# Computed redesign of a minibinder against the phosphatase SixA

## The starting design and its target

The target is the phosphohistidine phosphatase SixA from Nitrospirota, possibly one domain of a longer protein. The binder is a 68-residue minibinder. Every effect on binding described here comes from a structure prediction model, not from a laboratory test.

Target sequence: MKLYLLRHGEAKSKDEDPEQALTDNGQAAVLRVASFAQGAGVSAARIVHSGKRRARQTAEIIAGLLKPTPALSASDGLDPMDEPGIWMSRLDEEKQPIMLVGHLPYMGRLASVLLCGNSEKETITFTAGSMLCLHRSTEGAWTVQWMITPAMLR

Starting binder sequence: MKKPKPKIIETKNGYLLIITFENDDGSKSNLIFNFPKEAPNLSKKELFLYIKEKSLKPFDDYIRFLLD

Here is the predicted structure of the unmutated complex.
Amino acid sequence: MKLYLLRHGEAKSKDEDPEQALTDNGQAAVLRVASFAQGAGVSAARIVHSGKRRARQTAEIIAGLLKPTPALSASDGLDPMDEPGIWMSRLDEEKQPIMLVGHLPYMGRLASVLLCGNSEKETITFTAGSMLCLHRSTEGAWTVQWMITPAMLR
Amino acid sequence: MKKPKPKIIETKNGYLLIITFENDDGSKSNLIFNFPKEAPNLSKKELFLYIKEKSLKPFDDYIRFLLD
Repeated sequence: MKLYLLRHGEAKSKDEDPEQALTDNGQAAVLRVASFAQGAGVSAARIVHSGKRRARQTAEIIAGLLKPTPALSASDGLDPMDEPGIWMSRLDEEKQPIMLVGHLPYMGRLASVLLCGNSEKETITFTAGSMLCLHRSTEGAWTVQWMITPAMLR
Repeated sequence: MKKPKPKIIETKNGYLLIITFENDDGSKSNLIFNFPKEAPNLSKKELFLYIKEKSLKPFDDYIRFLLD
């Protein structure tokens, strides 16, 4: 089973936009990641995001390029300071490939608890628009498949 | 591009090799590989071949740069 962890694209400051929508650069960067994902055969039954504007916009751009189109939804437990154990437990029940779109420090902490059993262990750094692909074996062991950042793509 | 040093992190199921490098725009990227338990004893050449085998093709130039 594959899990995709995505940090939202570059967003406007609260002073520029109280909703913190993606910047133009952030949207372009996410589109490059979406194009890579499409070309690499990324498939997700669902994309779940935090509900914050910047995460929703990121999820929408990705979903617009993936075939077949994933189901989109918002969920609790993906906010920047939420406990990663919530989604760690929910992922045990996920049988189909799924993508989560969220924030720092949450995404790093979730990756660390899945890989190392310790959310406080510093392992993987997410830049805006980064996508991490994890795989869970039939025995429940998590491994890294790949990670991509917008700066690696043209 | 600056030549970063690789970092090896123990996980529940083995090791991760994490190579963090700075992109031209100043942002940071990671190349991340699952590593067998033999990883601490691999030579540079063996490590390069292992990483090349596991990496996505568009990153081959980054791997080559980091190991030279």

The model does not settle on a reliable placement for the starting design, so no starting contact can be described with confidence. Each mutant below is compared with the parent sequence, meaning the best design so far.

## p.Lys12Leu

The mutant p.Lys12Leu is a better predicted binder than the starting design and becomes the parent sequence. Position 12 lies in a binder loop. With leucine there, a placement emerges: Leu12 packs against the target's Leu115, Cys116 and Gly117, and its backbone hydrogen-bonds with the backbone of Leu115. A nonpolar side chain probably suits this largely nonpolar patch better than a charged lysine.

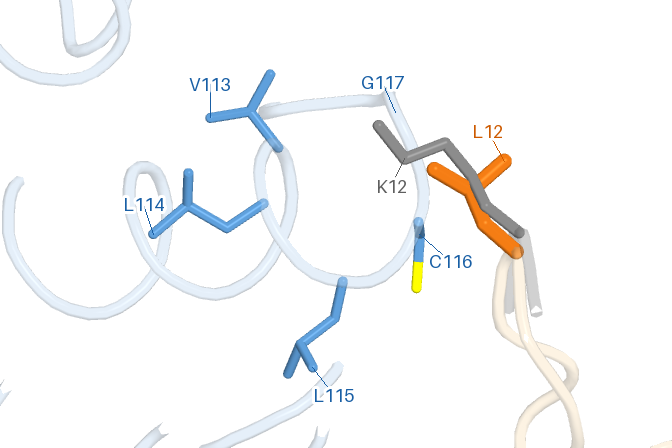
Close-up of p.Lys12Leu, with the old side chain gray, the new one orange, and the target's Val113, Leu114, Leu115, Cys116 and Gly117 blue. These views use one predicted model apiece and draw its polar contacts as dashes; the discussion ignores those that don't recur across predictions.

## p.Lys28Leu

For p.Lys28Leu, predicted binding is about level with the parent sequence, which stays in place. Lys28 sits on a binder strand and uses its backbone to hydrogen-bond to the target's Thr127. In the mutant that bond is absent, and Leu28 makes only slight contact with Thr127 and Thr149. The side chain probably matters little here, since neither version is deeply engaged.

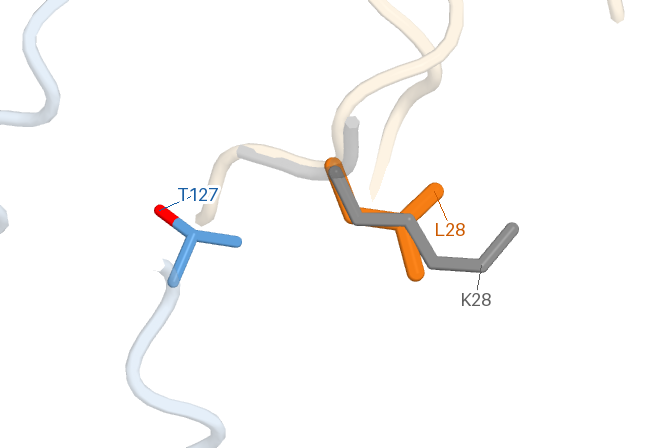
Close-up of p.Lys28Leu beside the target's Thr127.

## p.Asp24Glu/p.Asn30Gln/p.Asp61Arg

The triple mutant p.Asp24Glu/p.Asn30Gln/p.Asp61Arg scores above the parent sequence, and all three mutations are carried forward. Loop position 24 has no steady target contact before or after. On a strand, Asn30 already hydrogen-bonds through its side chain to the backbone of the target's Thr125; Gln30 keeps that bond, adds another to Thr125 and packs against it. On a helix, Asp61 has no steady partner, whereas Arg61 hydrogen-bonds to the backbone of the target's Ala151. The binder's Ile9 also gains packing on Lys121. The longer side chains at 30 and 61 may help with reach, but the gain cannot be assigned to any one mutation.

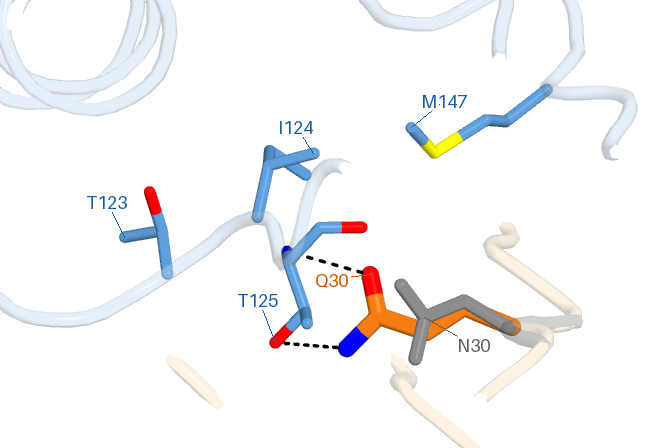
Close-up of p.Asn30Gln with the target's Thr123, Ile124, Thr125 and Met147.

## p.Phe59Tyr

Mutant p.Phe59Tyr has stronger predicted binding than the parent sequence and replaces it. Phe59, on a binder helix, packs against the target's Ile148 and Met152. Tyr59 keeps Met152, gives up Ile148 and gains a side-chain hydrogen bond to the backbone of Met147. The ring is retained, so the added hydroxyl is the likely source of the benefit. The binder's Arg61 also comes near the target's Arg154, a pairing of like charges that does not prevent the gain.

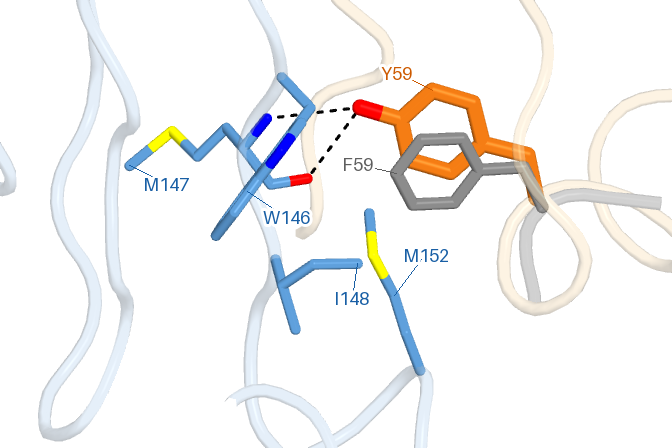
Close-up of p.Phe59Tyr with the target's Trp146, Met147, Ile148 and Met152.

## p.Ser55Gln/p.Leu56Pro/p.Tyr59Val

Combining p.Ser55Gln/p.Leu56Pro/p.Tyr59Val gives a far poorer predicted binder, and the parent sequence is kept. Ser55 has no steady contact; Gln55 only grazes the target's Gln145 and Trp146. Pro56 retains the packing of Leu56 on Trp146 and adds Phe36. Val59 still packs on Met152 but loses the hydrogen bond to the Met147 backbone, as expected of a side chain with no polar group. Elsewhere in the binder, Pro58 loses Ile148 and Arg61 loses its bond to Ala151, while Ser29 gains packing on Thr149. The three mutations cannot be separated here.

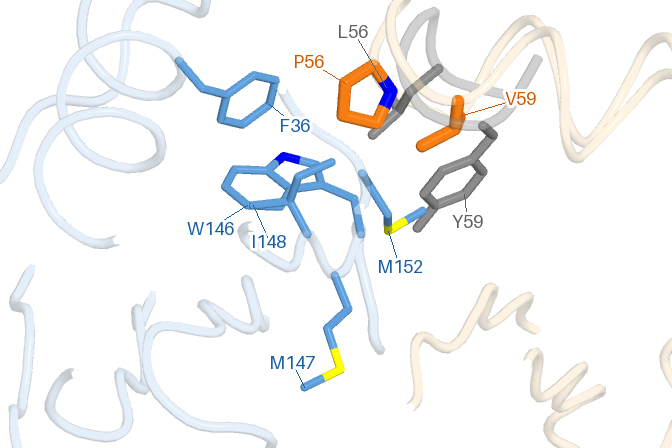
Close-up of p.Tyr59Val and p.Leu56Pro with the target's Phe36, Trp146, Met147, Ile148 and Met152.

## p.Ser27Asn/p.Tyr59Leu/p.Tyr62Phe

With p.Ser27Asn/p.Tyr59Leu/p.Tyr62Phe, the mutant scores far below the parent sequence, which is retained. In the parent, Ser27 lightly meets the target's Ala151, Tyr59 hydrogen-bonds to the Met147 backbone and packs on Met152, and Tyr62 also packs on Met152. None of the three replacements has a steady target contact. The binder's Ile32, Leu56 and Pro58 also lose packing, on Ile124, Trp146 and Phe36 respectively. So broad a loss suggests that the whole binder is displaced, and it does not show which mutation is responsible.

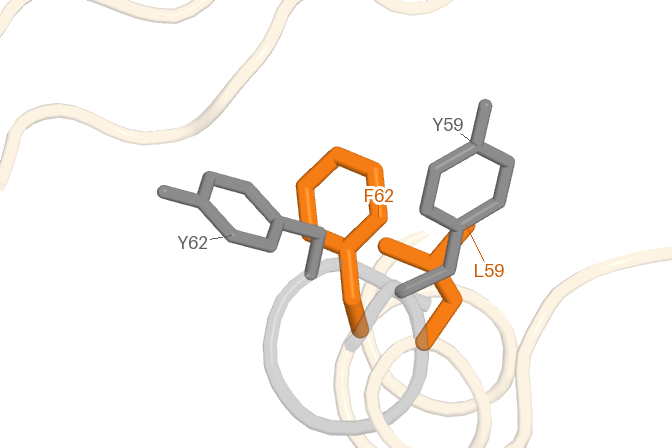
Close-up of p.Tyr59Leu and p.Tyr62Phe, with the old binder laid onto the new pose and no target residue close enough to be drawn.

## p.Leu31Trp

The single mutant p.Leu31Trp is a far poorer predicted binder, so leucine stays. Position 31 is on a strand, and both Leu31 and Trp31 make only light contact with the target's Met152. The one other listed change is that Arg61 moves away from the like-charged Arg154, which should not hurt. The contacts therefore do not explain the large drop, though tryptophan's bulk may be hard to accommodate.

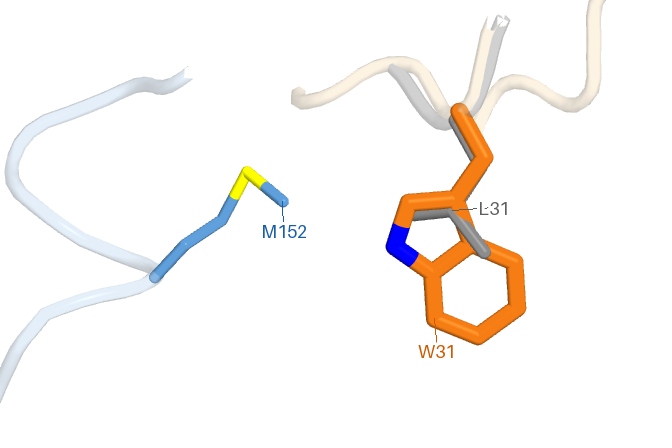
Close-up of p.Leu31Trp with the target's Met152.

## p.Leu16Phe/p.Ser27Thr/p.Ser29Tyr

For p.Leu16Phe/p.Ser27Thr/p.Ser29Tyr, predicted binding is far weaker, and none of the mutations is adopted. All three positions are on strands. Phe16 keeps the packing of Leu16 on the target's Val144 and adds Leu115. Thr27 loses the slight touch on Ala151. Ser29 hydrogen-bonds to Thr149 and packs on Met152; Tyr29 loses the bond but packs on Thr149, Ala151 and Met152. Arg61 also loses its bond to the Ala151 backbone. The added packing evidently does not compensate, perhaps because the larger side chains crowd the interface.

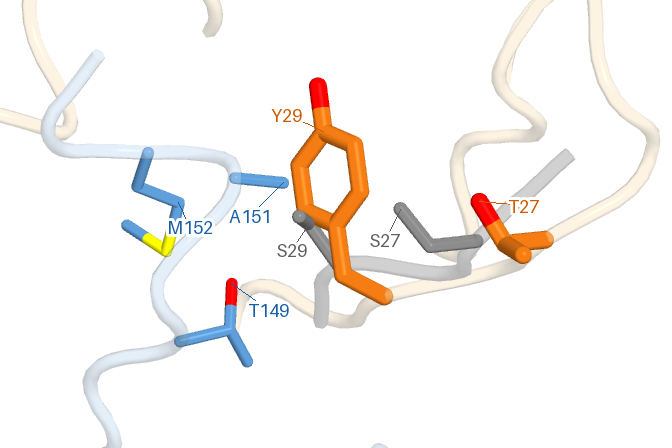
Close-up of p.Ser29Tyr and p.Ser27Thr with the target's Thr149, Ala151 and Met152.

## p.Thr11Gln/p.Asp25Asn/p.Gln30Val

The mutant p.Thr11Gln/p.Asp25Asn/p.Gln30Val falls far below the parent sequence, which remains the reference. In the parent, loop residue Thr11 packs on the target's Leu115 and Cys116, loop residue Asp25 forms a salt bridge with Arg154, and Gln30 bonds to and packs on Thr125. The model finds no dependable placement for the mutant, so its new contacts cannot be read. Neutral Asn25 cannot form the salt bridge, and the side chain of Val30 cannot hydrogen-bond; either loss may contribute, but neither is isolated.

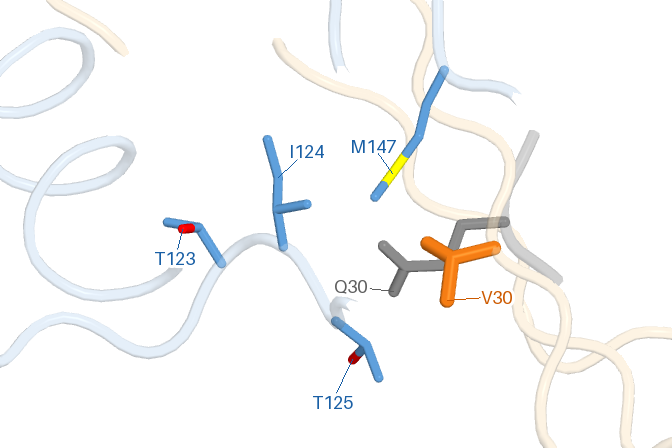
Close-up of p.Gln30Val, laid onto the earlier design's pose, with the target's Thr123, Ile124, Thr125 and Met147.

## p.Ile32Val/p.Leu56Pro

The double mutant p.Ile32Val/p.Leu56Pro scores above the parent sequence, and both mutations are carried forward. On its strand, Val32 keeps all the packing of Ile32, on the target's Ile124, Val144 and Met147. In the loop, Leu56 packs on Trp146, while Pro56 packs on Phe36, Trp146 and Ile148. The binder's Leu31 now packs on Met152, Ser29 loses its bond to Thr149, and Arg61 is no longer near Arg154. The wider nonpolar contact of Pro56 may help, but the pair is not separated.

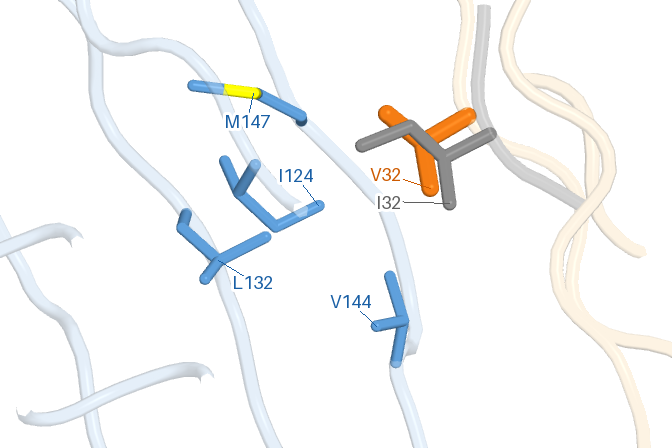
Close-up of p.Ile32Val with the target's Ile124, Leu132, Val144 and Met147.

## p.Glu10Lys/p.Leu31Ala

Mutant p.Glu10Lys/p.Leu31Ala is a far poorer predicted binder, and the parent sequence stands. Strand residue 10 hydrogen-bonds through its backbone to the target's Lys121 with either side chain. Leu31 packs on Met152, whereas the smaller Ala31 only brushes it, as its size would suggest. Asn34 also loses its side-chain bond to the Val144 backbone and Pro56 loses Ile148, while Tyr59 gains packing on Met147. The two mutations share the blame unresolved.

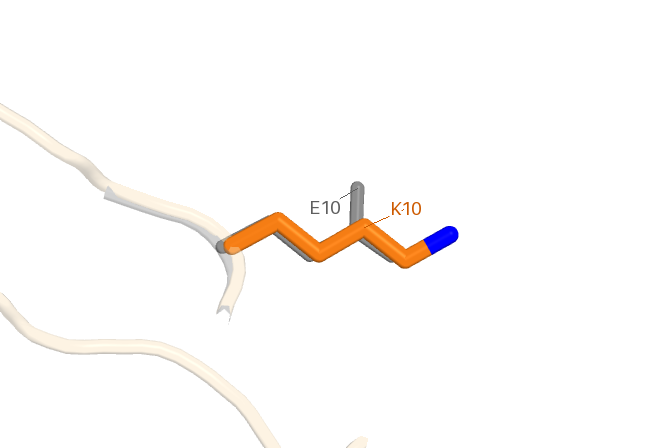
Close-up of p.Glu10Lys, with no target residue close enough to be drawn.

## p.Lys28Met

At position 28 again, p.Lys28Met leaves predicted binding essentially unchanged, and lysine is kept. Lys28 and Met28 both make only slight contact with the target's Thr127, Thr149 and Ala151. The matching contacts fit the matching outcome: a long side chain seems to do equally well here with or without charge.

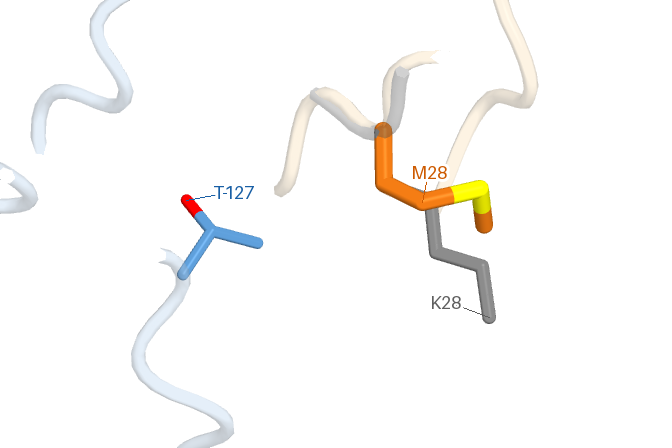
Close-up of p.Lys28Met with the target's Thr127.

## p.Asn34Trp

The p.Asn34Trp mutant shows stronger predicted binding than its parent, and Trp34 is carried forward. On the strand, Asn34 packs on the target's Thr143 and Val144 and hydrogen-bonds through its side chain to the Val144 backbone. Trp34 keeps the packing and loses the bond. Its large aromatic surface probably more than makes up for that loss.

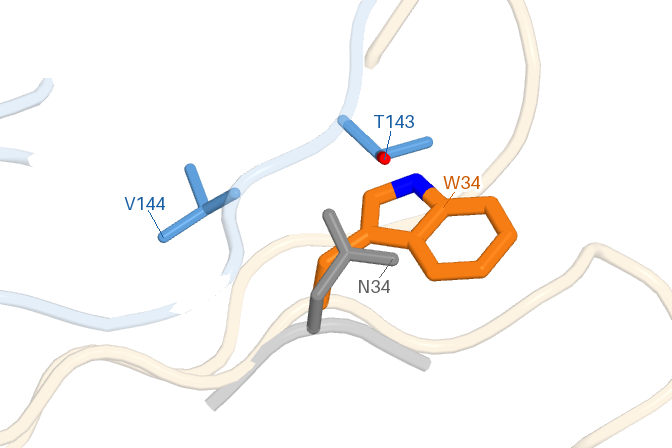
Close-up of p.Asn34Trp with the target's Thr143 and Val144.

## p.Glu10Asp/p.Ser27Glu

Together, p.Glu10Asp/p.Ser27Glu place the mutant far below the parent sequence, which is unchanged. Asp10 keeps the backbone bond to the target's Lys121. Ser27 only skims Ala151 and Arg154, whereas Glu27 forms a salt bridge with Arg154. Ser29 gains a bond to Thr149 but loses packing on Met152, Tyr59 gains Ile148, and Val32 loses Val144. The new salt bridge does not rescue the design, possibly because the binder's Asp25 already pairs with Arg154.

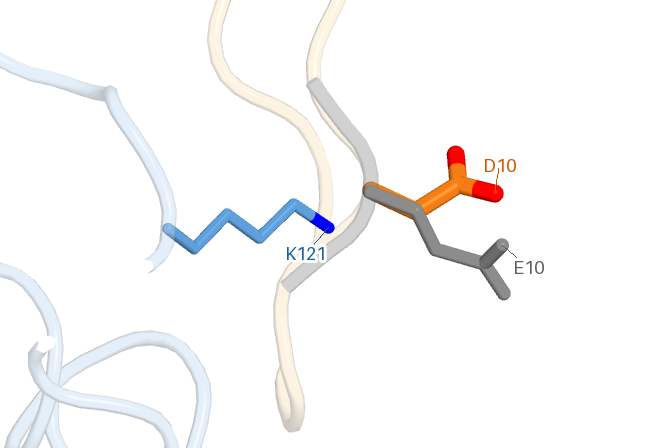
Close-up of p.Glu10Asp with the target's Lys121.

## p.Ser29Ile

The single mutant p.Ser29Ile is a poorer predicted binder, and serine is retained. Ser29 packs on the target's Met152; Ile29 does so too and adds Ala151. Meanwhile the binder's Asn13 loses its side-chain hydrogen bond to the Trp142 backbone. The extra nonpolar contact may not be worth that polar one.

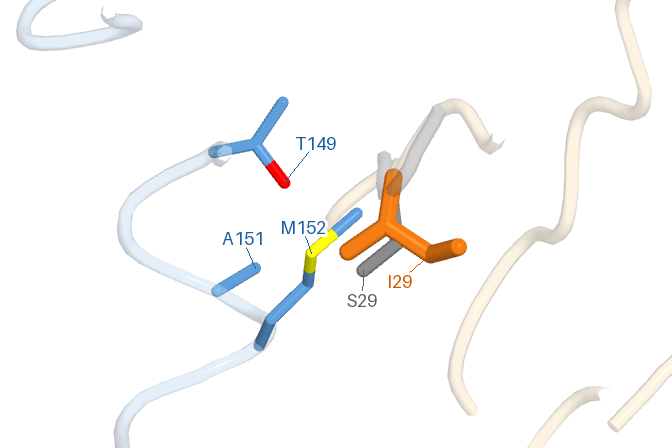
Close-up of p.Ser29Ile with the target's Thr149, Ala151 and Met152.

## p.Lys7Arg

Mutant p.Lys7Arg scores level with the parent sequence, which stays as it is. Lys7, on a strand, lightly meets the target's Glu122 and Thr123. Arg7 gains a side-chain hydrogen bond to the Thr123 backbone, and Gln30 gains packing on Thr125. Both versions carry a positive charge, which may be why so little changes; the added bond brings no predicted advantage.

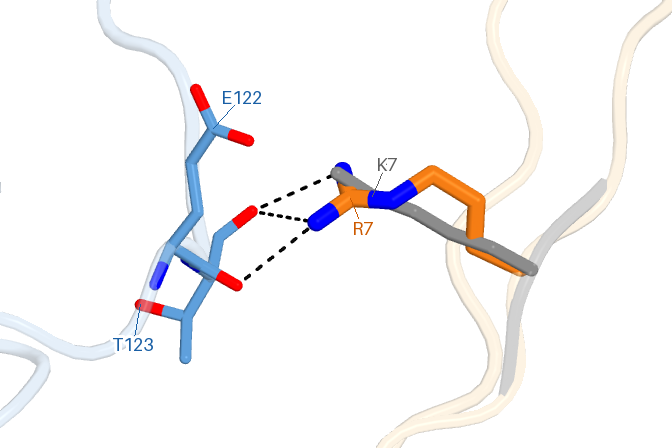
Close-up of p.Lys7Arg with the target's Glu122 and Thr123.

## p.Pro58Ala/p.Tyr59Phe

The double mutant p.Pro58Ala/p.Tyr59Phe has far weaker predicted binding, and neither mutation is kept. In the parent's helix, Pro58 packs on the target's Phe36, Ile148 and Leu153, while Tyr59 bonds to the Met147 backbone and packs on Met152. Ala58 and Phe59 have no steady contact. Pro56 loses Phe36 and Trp146, and Asn13 loses its bond to Trp142; Gln30 gains only packing on Thr125. Phe59 lacks the hydroxyl needed for its old bond, but the mutations are not separated.

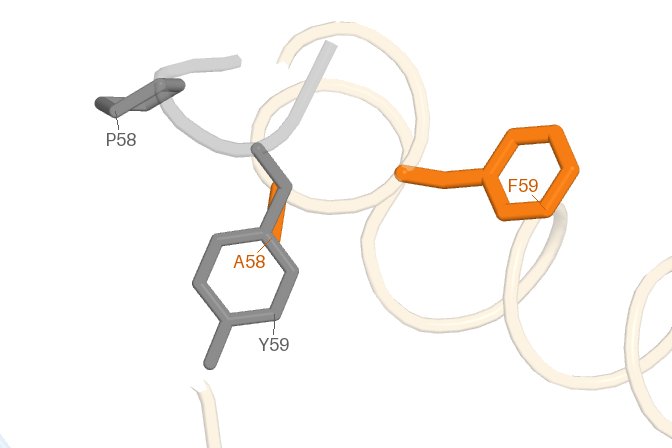
Close-up of p.Pro58Ala and p.Tyr59Phe, with the old binder laid onto the new pose and no target residue close enough to be drawn.

## p.Ser55Gln

On its own, p.Ser55Gln scores below the parent sequence, and serine remains. Loop residue Ser55 has no steady target contact, and Gln55 merely touches the target's Gln145. That small gain does not explain the poorer prediction.

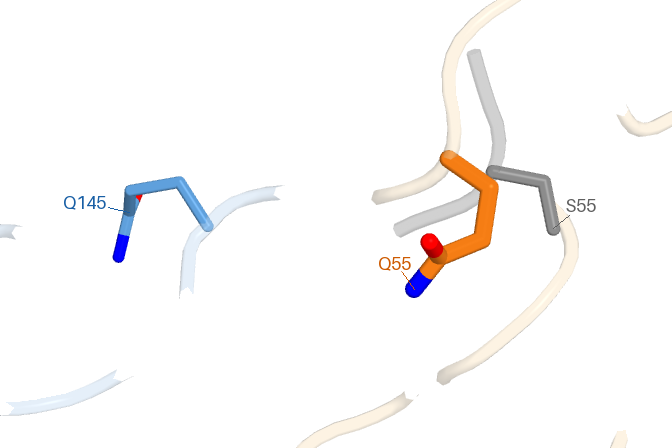
Close-up of p.Ser55Gln with the target's Gln145.

## The final design

The best design overall is the p.Asn34Trp mutant, which also carries every mutation adopted before it. It is a far better predicted binder than the starting design, and the model now places it with confidence.

Final binder sequence: MKKPKPKIIETLNGYLLIITFENEDGSKSQLVFWFPKEAPNLSKKELFLYIKEKSPKPYDRYIRFLLD

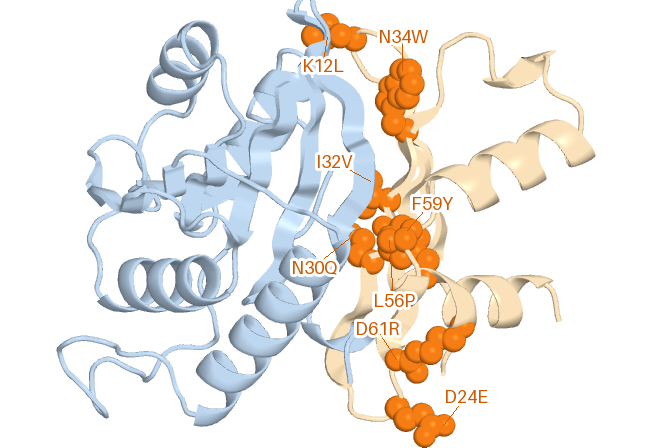
The whole final complex, with the target pale blue, the binder pale orange, and the side chains that differ from the start shown as orange spheres.

## What this target wants from a binder

The predictions favor a nonpolar loop residue at binder position 12, where leucine meets the target's Leu115 and Cys116. On the central strand, they favor a compact nonpolar residue at 32 against Ile124, Val144 and Met147, and a broad aromatic one at 34 over Thr143 and Val144. Leucine is the best choice tried at 31: tryptophan alone is much worse, and alanine fails in a pair.

At 59, tyrosine is favored because it combines a ring with a polar group. Phenylalanine is worse in the direct comparison, and the mutants with valine, leucine or phenylalanine there all fall far behind, though always with other mutations. Prolines at 56 and 58 cover Phe36 and Ile148, but neither is tested alone.

Polar partners also appear useful: Gln30 for Thr125, Asp25 for Arg154 and Asn13 for the Trp142 backbone. The evidence for each is indirect.

Small serines are best left at 29 and 55, where isoleucine and glutamine respectively do worse alone. Every replacement at 27 sits in a losing combination, so caution is sensible there. Positions 7 and 28 tolerate change with little predicted effect. Above all, an added contact is not a gain in itself: several mutants acquire packing, or even a salt bridge, and still score lower.